# Side-chain changes in a minibinder against 3-dehydroquinate dehydratase

The starting design is a 65-residue minibinder that lays its second and third helices against the target, 3-dehydroquinate dehydratase. Every structure and every statement about binding that follows comes from computation, not measurement.

Target sequence: MKKYIYIINGPNLNFIGKREIKIYGNKSFNCFYKKLKNKYKKNIKLKYFQTNSESKIINKLYKLNKKNIYGILLNAAAYSHTSLSILDCIKSIKIPVIEIHISNIYKREKIRNISLISKNCKGIIVGFGLLSYDIALYYFCNK

Starting binder sequence: GLLTEEEIEKIFSKYNLKELAKEIVKVGFLIIENEEYEDYYQKVNKILFKIFERKLKEEEEKEAQ

Backbone model:
Amino acid sequence: MKKYIYIINGPNLNFIGKREIKIYGNKSFNCFYKKLKNKYKKNIKLKYFQTNSESKIINKLYKLNKKNIYGILLNAAAYSHTSLSILDCIKSIKIPVIEIHISNIYKREKIRNISLISKNCKGIIVGFGLLSYDIALYYFCNK
Amino acid sequence: GLLTEEEIEKIFSKYNLKELAKEIVKVGFLIIENEEYEDYYQKVNKILFKIFERKLKEEEEKEAQ
Repeated sequence: MKKYIYIINGPNLNFIGKREIKIYGNKSFNCFYKKLKNKYKKNIKLKYFQTNSESKIINKLYKLNKKNIYGILLNAAAYSHTSLSILDCIKSIKIPVIEIHISNIYKREKIRNISLISKNCKGIIVGFGLLSYDIALYYFCNK
Repeated sequence: GLLTEEEIEKIFSKYNLKELAKEIVKVGFLIIENEEYEDYYQKVNKILFKIFERKLKEEEEKEAQ
């Protein structure tokens, strides 16, 4: 039986960076997501949600918690550093969350180099571009 | 004790992709929790990512054959 896994991308993450466009041929994260979905289709039922709204992330997490979801890949963008509401939401749901940052946040200013929400996440992956999503999917794969 | 880059590479080159992913997640927390050893764990993380990327490419090439 395939495992349902959701990618949730926060603000400004509907597009990929210039380097990744050269690899994937399209600046849309949705195009990268479709390639990723096809790549892992034998083991994983991959789903995708993107929003610029903190409240929509929270509402999505609660909605998913009512379903049989195996894992969530969350790139909350700037909300990772500021949102006690997302932190508390992650604590209250049963679904494990892997936090993703595609850039190296540890080399940024103090407020940006600390992940607030990671304390309630199952794990965090920092600084390795779009391959960070492959890593998180391998983490969730049953082996 | 702290490992050299050569030792890190030798140990984790034997890991499969899932084991590497689990280690990357673990090291991600170690960076956050250990300010004193942040530079060391960032170095470990970069080596793990390099190994993961290499092995993923190798697996993709095998499947294409």

On binder helix 2, L17, A21, I24 and V25 cover a largely hydrophobic target surface that includes I98, I125, I135, Y138 and Y139. Further along, binder F29 lies over target S118 and K122 to I124, while binder I31 and I32 meet target Y106. From helix 3, N45, F49, F52 and L56 span target F128, L131, D134, I135 and Y138, and binder E60 forms a salt bridge with target K39.

Each variant is made from, and compared with, the best design so far, called the reference.

## 1. L17→I and I32→L

The pairing of L17→I with I32→L is predicted to impair binding, and the starting design remains the reference. Binder residue 17 still touches target Y138, and residue 32 still touches target Y106 and I124. Each change only moves a branch in the side chain, and the unchanged contacts do not reveal which is responsible.

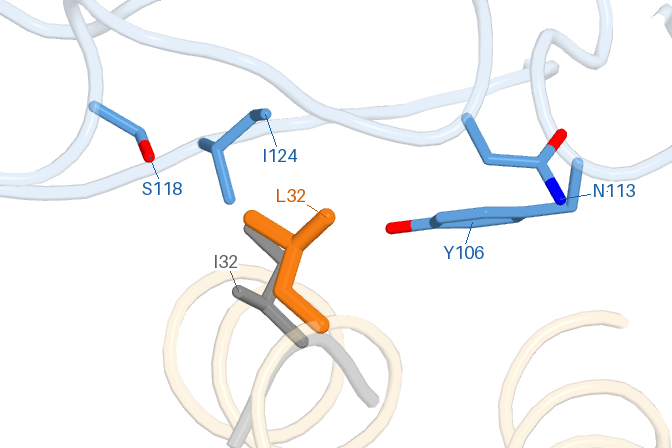
Binder I32→L beside target Y106, N113, S118 and I124, with the old side chain gray, the new one orange and target residues blue. Each close-up shows one of several predicted models, with close polar atoms joined by dashes; the discussion ignores those that don't recur across predictions.

## 2. F49→R

Binding is evaluated for F49→R, which is predicted to help. The phenylalanine on helix 3 rests against target F128, L131 and I135. Arginine keeps only the F128 contact but adds hydrogen bonds to the backbone of target G127 and F128. Its long stem and polar tip plausibly suit a site where an aromatic ring adjoins accessible backbone. This variant becomes the reference.

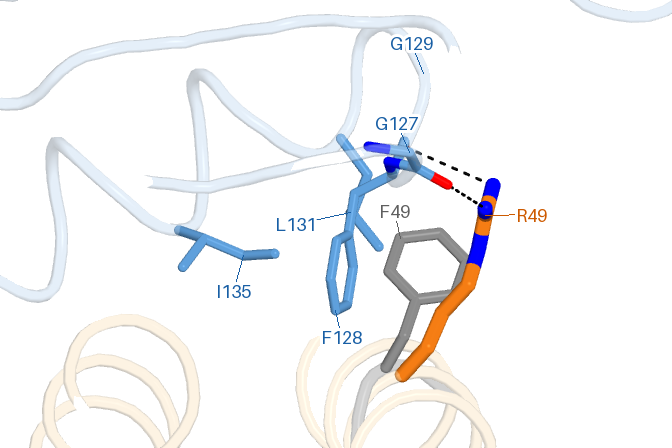
Binder F49→R with target G127, F128, L131 and I135.

## 3. F29→M

Introducing F29→M into the binder raises its predicted affinity. In the reference, this helix 2 phenylalanine touches target S118, K122 and G123. Methionine exchanges K122 for I124, and elsewhere binder K18 gains contact with target N142. A flexible hydrophobic chain may follow the target strand more easily than a rigid ring. The new reference carries both R49 and M29.

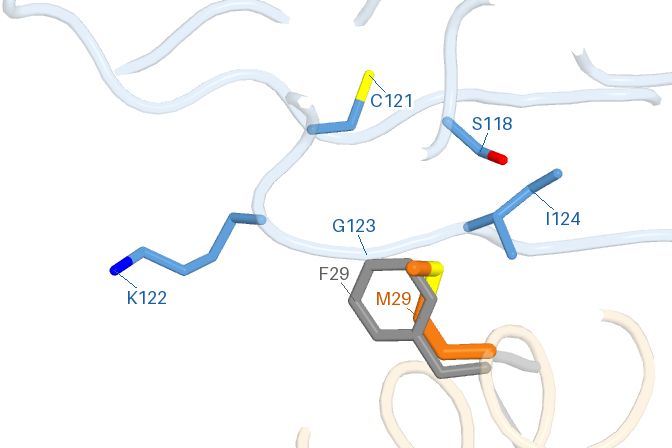
Binder F29→M with target S118, K122, G123 and I124.

## 4. E35→D and N45→W

Modeled here are E35→D and N45→W, which together appear to impair binding severely. Shortening binder loop residue 35 removes its salt bridge with target R112. The tryptophan on helix 3 spreads from target F128 onto N104, V126 and G127 and hydrogen-bonds to the V126 backbone, while binder R49 loses its bond to target F128. Either change could account for the decline, and neither is kept.

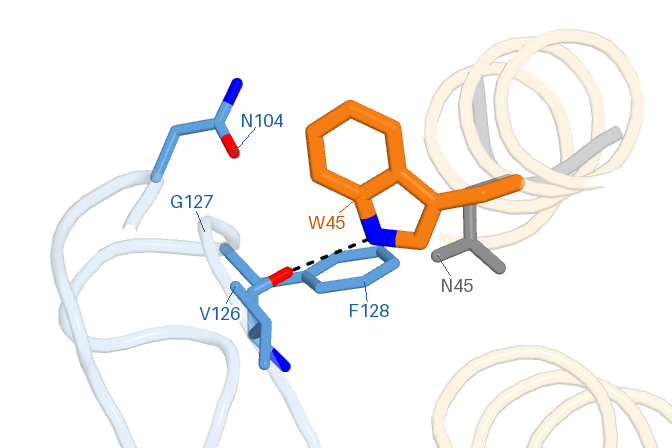
Binder N45→W with target N104, V126, G127 and F128.

## 5. A21→R and L56→A

Introduced together, A21→R and L56→A give a predicted affinity that is badly compromised. In the reference, binder A21 sits against target I135, Y138 and Y139, and binder L56 against target D134 and Y138. The variant cannot be placed reliably on the target and is dropped. Arginine may crowd a hydrophobic site and alanine may leave a gap, but their effects are not separated.

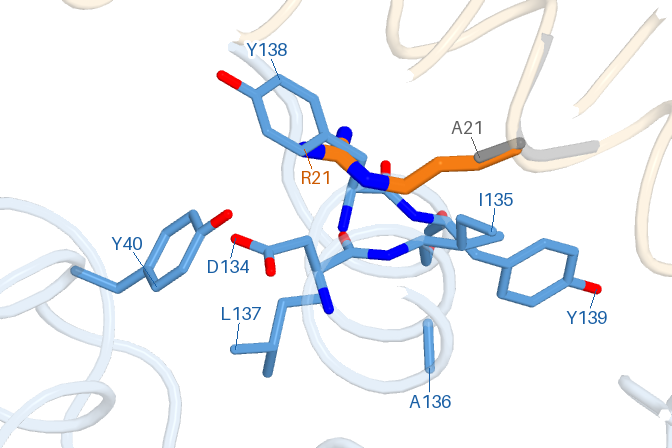
Binder A21→R, laid onto the reference pose, among target I135, Y138 and Y139.

## 6. G28→V

Under G28→V, predicted affinity goes down sharply. The glycine on helix 2 only grazes target Y106 and I124, and with valine the binder has no dependable placement. The likely reason is that the helix passes too close to the target to admit a branched side chain, so sparse contact need not mean spare room. Glycine stays.

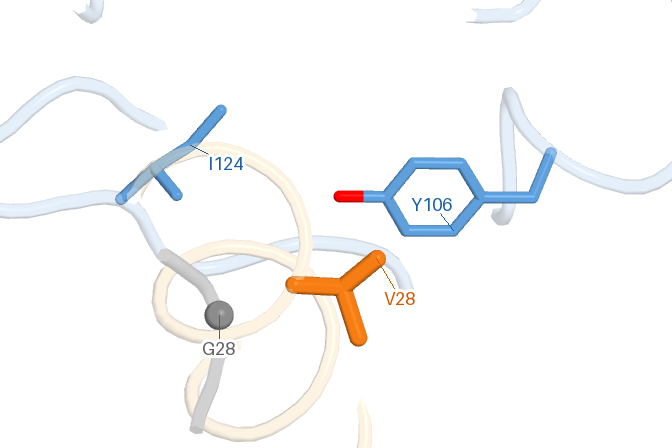
Binder G28→V, laid onto the reference pose, beside target Y106 and I124.

## 7. I24→S

The change I24→S merits a look because it impairs modeled binding. Isoleucine on helix 2 lies against target F128 and I135, whereas serine only brushes these and target I124. Binder N45 gains a hydrogen bond to the target V126 backbone, and binder R49 loses its bond to target F128. A small polar residue probably covers this hydrophobic patch poorly, and I24 is retained.

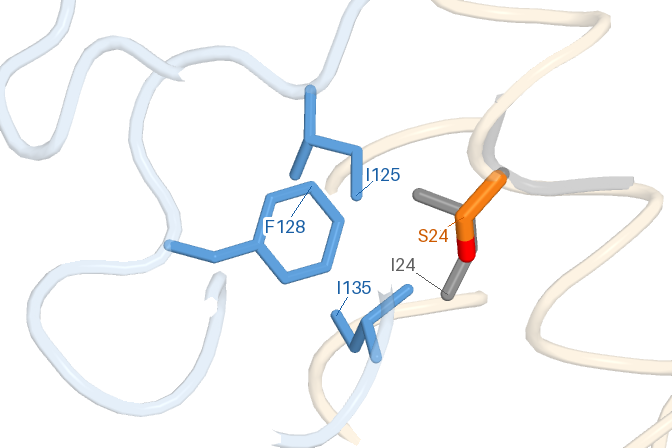
Binder I24→S with target I125, F128 and I135.

## 8. I31→E

Binding is assessed for I31→E, which hurts it greatly in the prediction. The helix 2 isoleucine leans on target Y106, while the glutamate variant yields no trustworthy arrangement of the complex. Replacing a nonpolar partner of the tyrosine ring with a charge that prefers water is a plausible cause. The reference is unchanged.

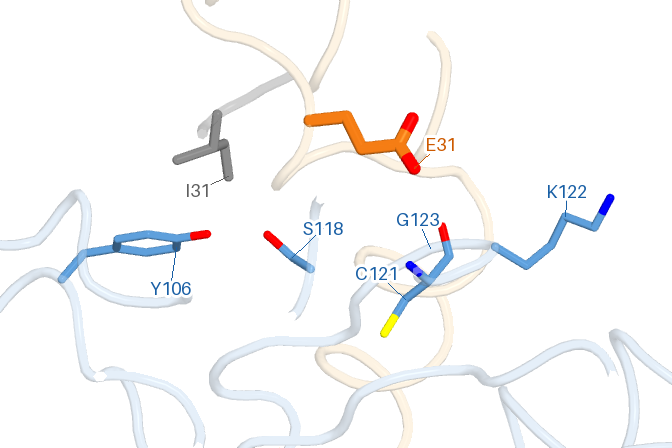
Binder I31→E, laid onto the reference pose, with target Y106, S118 and K122.

## 9. V25→L

Introducing V25→L keeps predicted affinity about where it is. From the middle of helix 2, leucine meets the same target residues as valine: I98, G123, I125 and Y139. The site seems to accept an extra carbon without rewarding it, and the reference keeps valine.

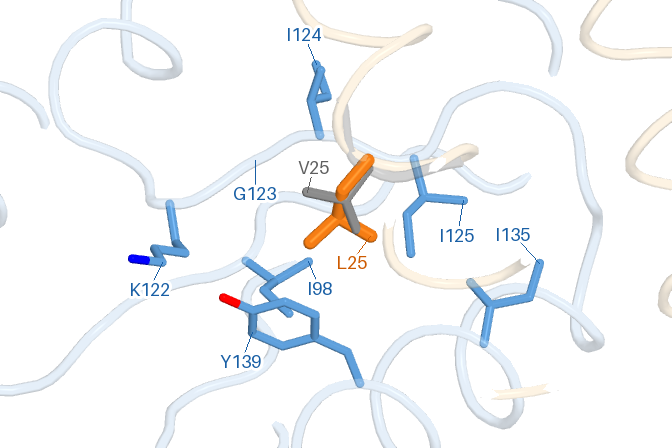
Binder V25→L with target I98, G123, I125 and Y139.

## 10. L56→W

The change modeled here is L56→W, and it appears to impair binding. Tryptophan on helix 3 retains the leucine's contacts with target D134 and Y138 and adds K39 and L131. Binder Q42 and N45 also gain interactions, but on helix 2, A21 and K22 lose target Y139 and V25 loses target I98. The bulky ring may shift the binder at the expense of that helix. It is not carried forward.

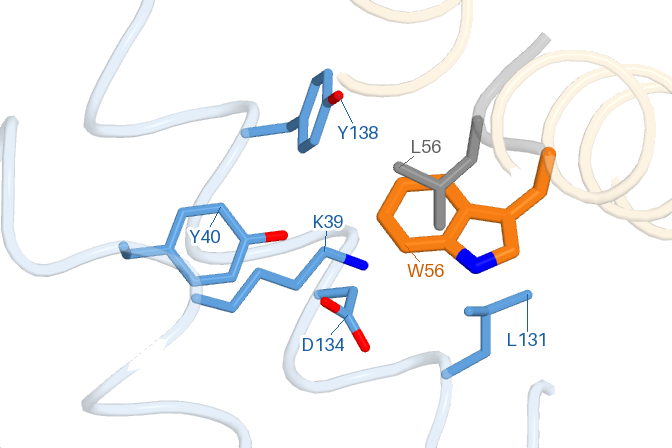
Binder L56→W with target K39, L131, D134 and Y138.

## 11. V25→M

Introduced into the binder, V25→M gives a computed affinity that is essentially conserved. Methionine keeps the valine's partners and also reaches target K122. Binder K18 gains target Y139, while binder M29 loses target G123. As with leucine, the position appears tolerant of a longer hydrophobic chain, and valine remains in the reference.

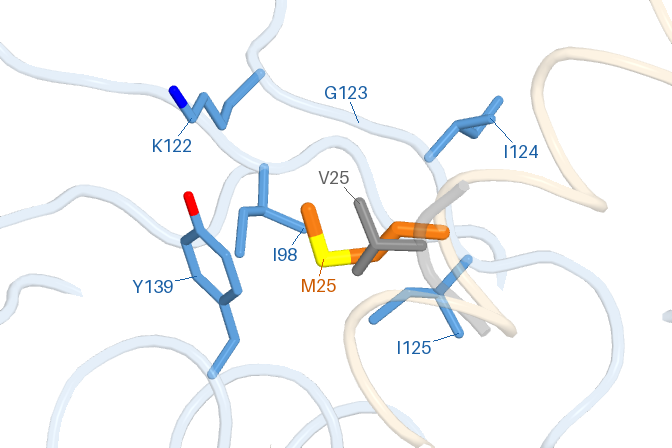
Binder V25→M with target I98, K122, G123, I125 and Y139.

## 12. I32→L and F52→M

Under I32→L and F52→M, expected affinity falls steeply, and the pair is discarded. Binder L32 keeps target Y106 and I124, adding contact with S115 and a hydrogen bond from its own backbone to Y106. On helix 3, M52 holds target L131 and I135 but loses D134 and Y138. Binder E60 is also no longer near the like charge of target D134. The missing ring is a plausible cause of the decline, although this variant does not isolate it.

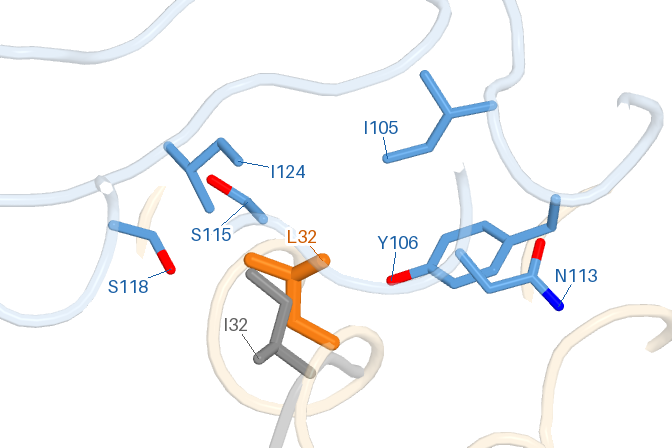
Binder I32→L with target Y106, S115 and I124.

## 13. L17→F

The change L17→F is of interest because it weakens predicted binding. Either side chain touches only target Y138. Elsewhere, binder Q42 gains target Y106, but binder F52 and L56 lose target D134, and binder R49 loses its hydrogen bond to target F128. A larger residue on helix 2 may thus disturb the seating of helix 3. Leucine is retained.

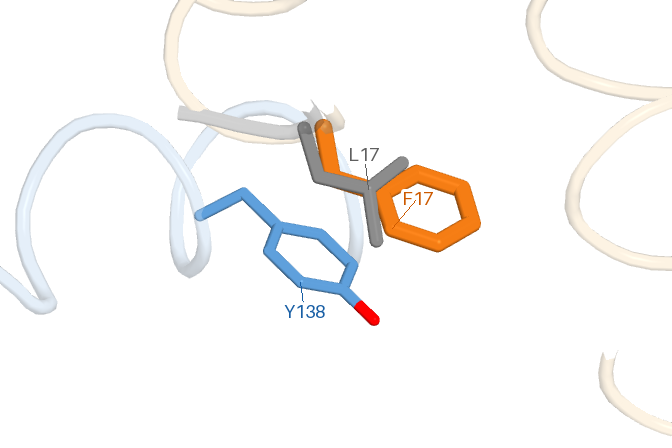
Binder L17→F beside target Y138.

## 14. Q42→E and F52→I

Binding is evaluated for Q42→E with F52→I, which together are predicted to hurt it severely. Both lie on helix 3, where Q42 only skims target N104 and Y106, while F52 fits against target L131, D134, I135 and Y138. The variant's position is too uncertain for its contacts to be read. Removal of the ring is again suspect, but the added charge may contribute, and neither change is kept.

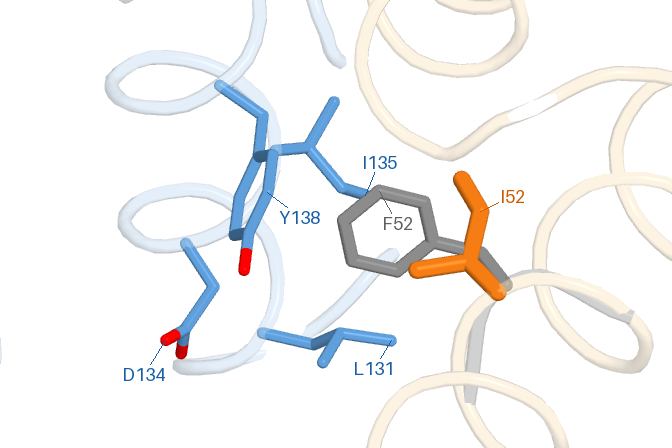
Binder F52→I, laid onto the reference pose, with target L131, D134, I135 and Y138.

## 15. R49→Y

Introducing R49→Y leaves predicted affinity about the same. Tyrosine gives up the hydrogen bonds to the backbone of target G127 and F128, but stays against F128, reaches L131 and removes a positive charge near target R19. Binder Q42 also gains target Y106. These effects may cancel, which suggests that the backbone bonds are replaceable. Arginine stays in the reference.

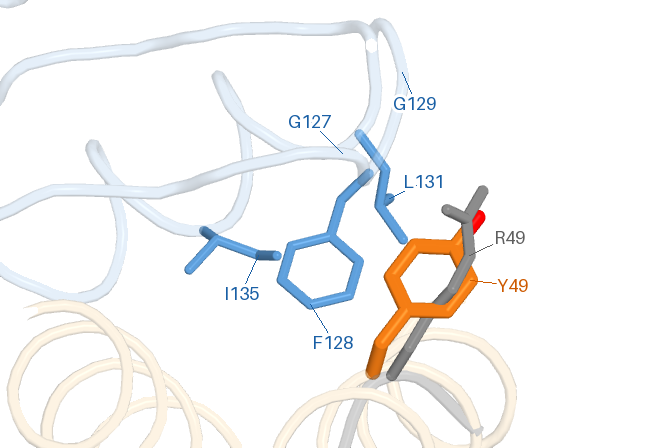
Binder R49→Y with target G127, F128 and L131.

## 16. F52→M

Modeled on its own, F52→M appears to impair binding greatly. The phenylalanine spans target L131, D134, I135 and Y138, whereas methionine here touches only I135. Other contacts rearrange, with some gains, but binder L56 loses target D134 and binder E60 loses its close fit against target K39. This change alone is enough for a large loss, probably because a narrow chain cannot fill the space of the ring. F52 is retained.

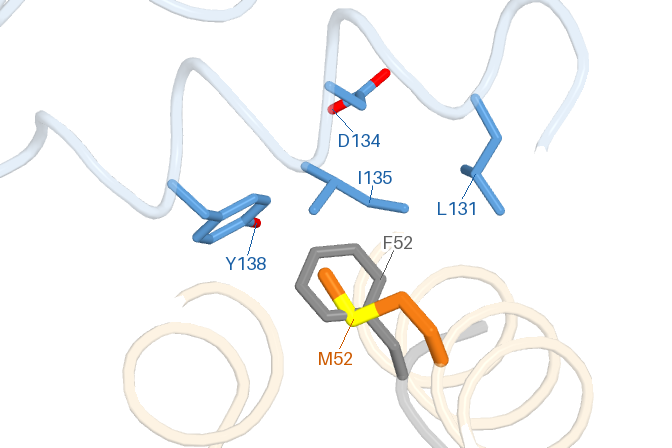
Binder F52→M with target L131, D134, I135 and Y138.

## 17. R49→W

Placed in the binder, R49→W gives a predicted affinity that is compromised. Like tyrosine, tryptophan touches target F128, avoids the like charge of target R19 and forfeits the backbone hydrogen bonds. Unlike tyrosine, it does not reach target L131, so it may recover too little to offset the lost bonds. The reference keeps arginine.

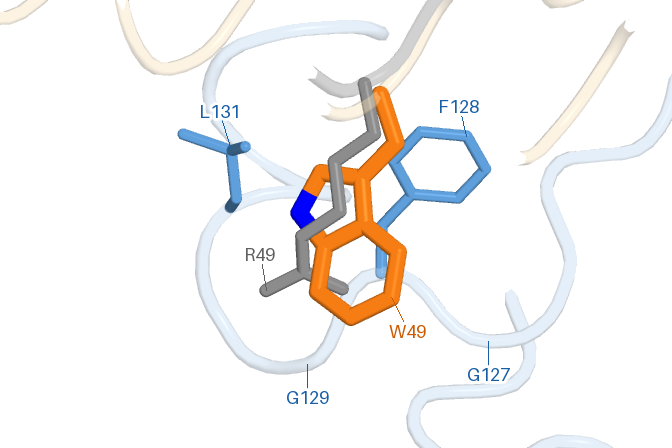
Binder R49→W with target G127, F128 and L131.

## 18. K18→Q and I32→L

Under K18→Q and I32→L, predicted affinity goes up. The lysine on helix 2 simply touches target N142, whereas glutamine also hydrogen-bonds to N142 and to the backbone of target Y138. Binder L32 keeps target Y106 and I124, binder Q42 gains target Y106, and binder E63 forms a salt bridge with target K143. The glutamine's bonds are an attractive explanation, but neither change is tested alone. Both enter the reference.

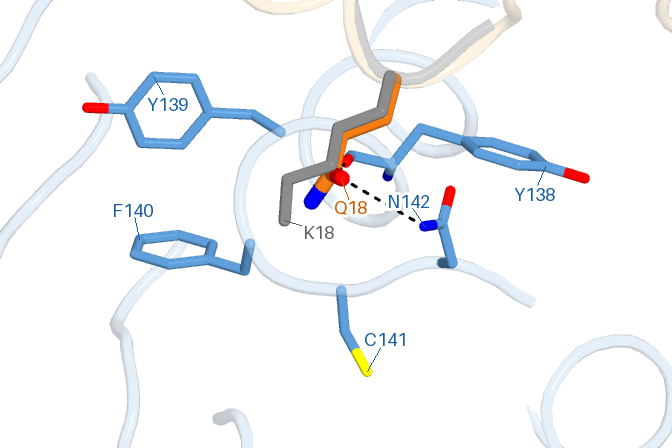
Binder K18→Q with target Y138, C141 and N142.

## The resulting design and the target's preferences

The best design overall is variant 18, which carries K18→Q, F29→M, I32→L and F49→R and is predicted to bind far better than the starting design, with a confidently modeled interface.

Final binder sequence: GLLTEEEIEKIFSKYNLQELAKEIVKVGMLILENEEYEDYYQKVNKILRKIFERKLKEEEEKEAQ

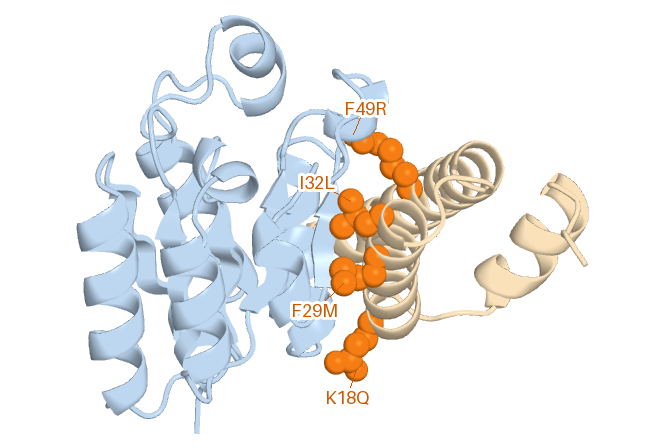
The whole final complex, with the target pale blue, the binder pale orange and side chains that differ from the start as orange spheres.

The predictions favor a closely fitted hydrophobic core. Binder F52 supplies a ring across target L131, D134, I135 and Y138, binder I24 covers target F128 and I135, and binder I31 gives target Y106 a nonpolar partner, with glycine preferred to valine nearby at binder position 28. Methionine is favored over phenylalanine at binder position 29, while position 25 accepts valine, leucine or methionine about equally.

Around this core, the predictions favor side chains with polar ends. Binder position 49 does best with arginine or tyrosine beside target F128, and glutamine at position 18, in company with leucine at 32, suits the region around target Y138 and N142.

The predictions disfavor a small polar residue at binder position 24, a negative charge at 31, loss of the ring at 52, and extra bulk in the form of phenylalanine at 17 or tryptophan at 49 or 56. They also disfavor the pairs E35→D with N45→W and A21→R with L56→A. On this surface, a side chain that touches more of the target is not necessarily favored, and keeping both helices well seated appears to matter more.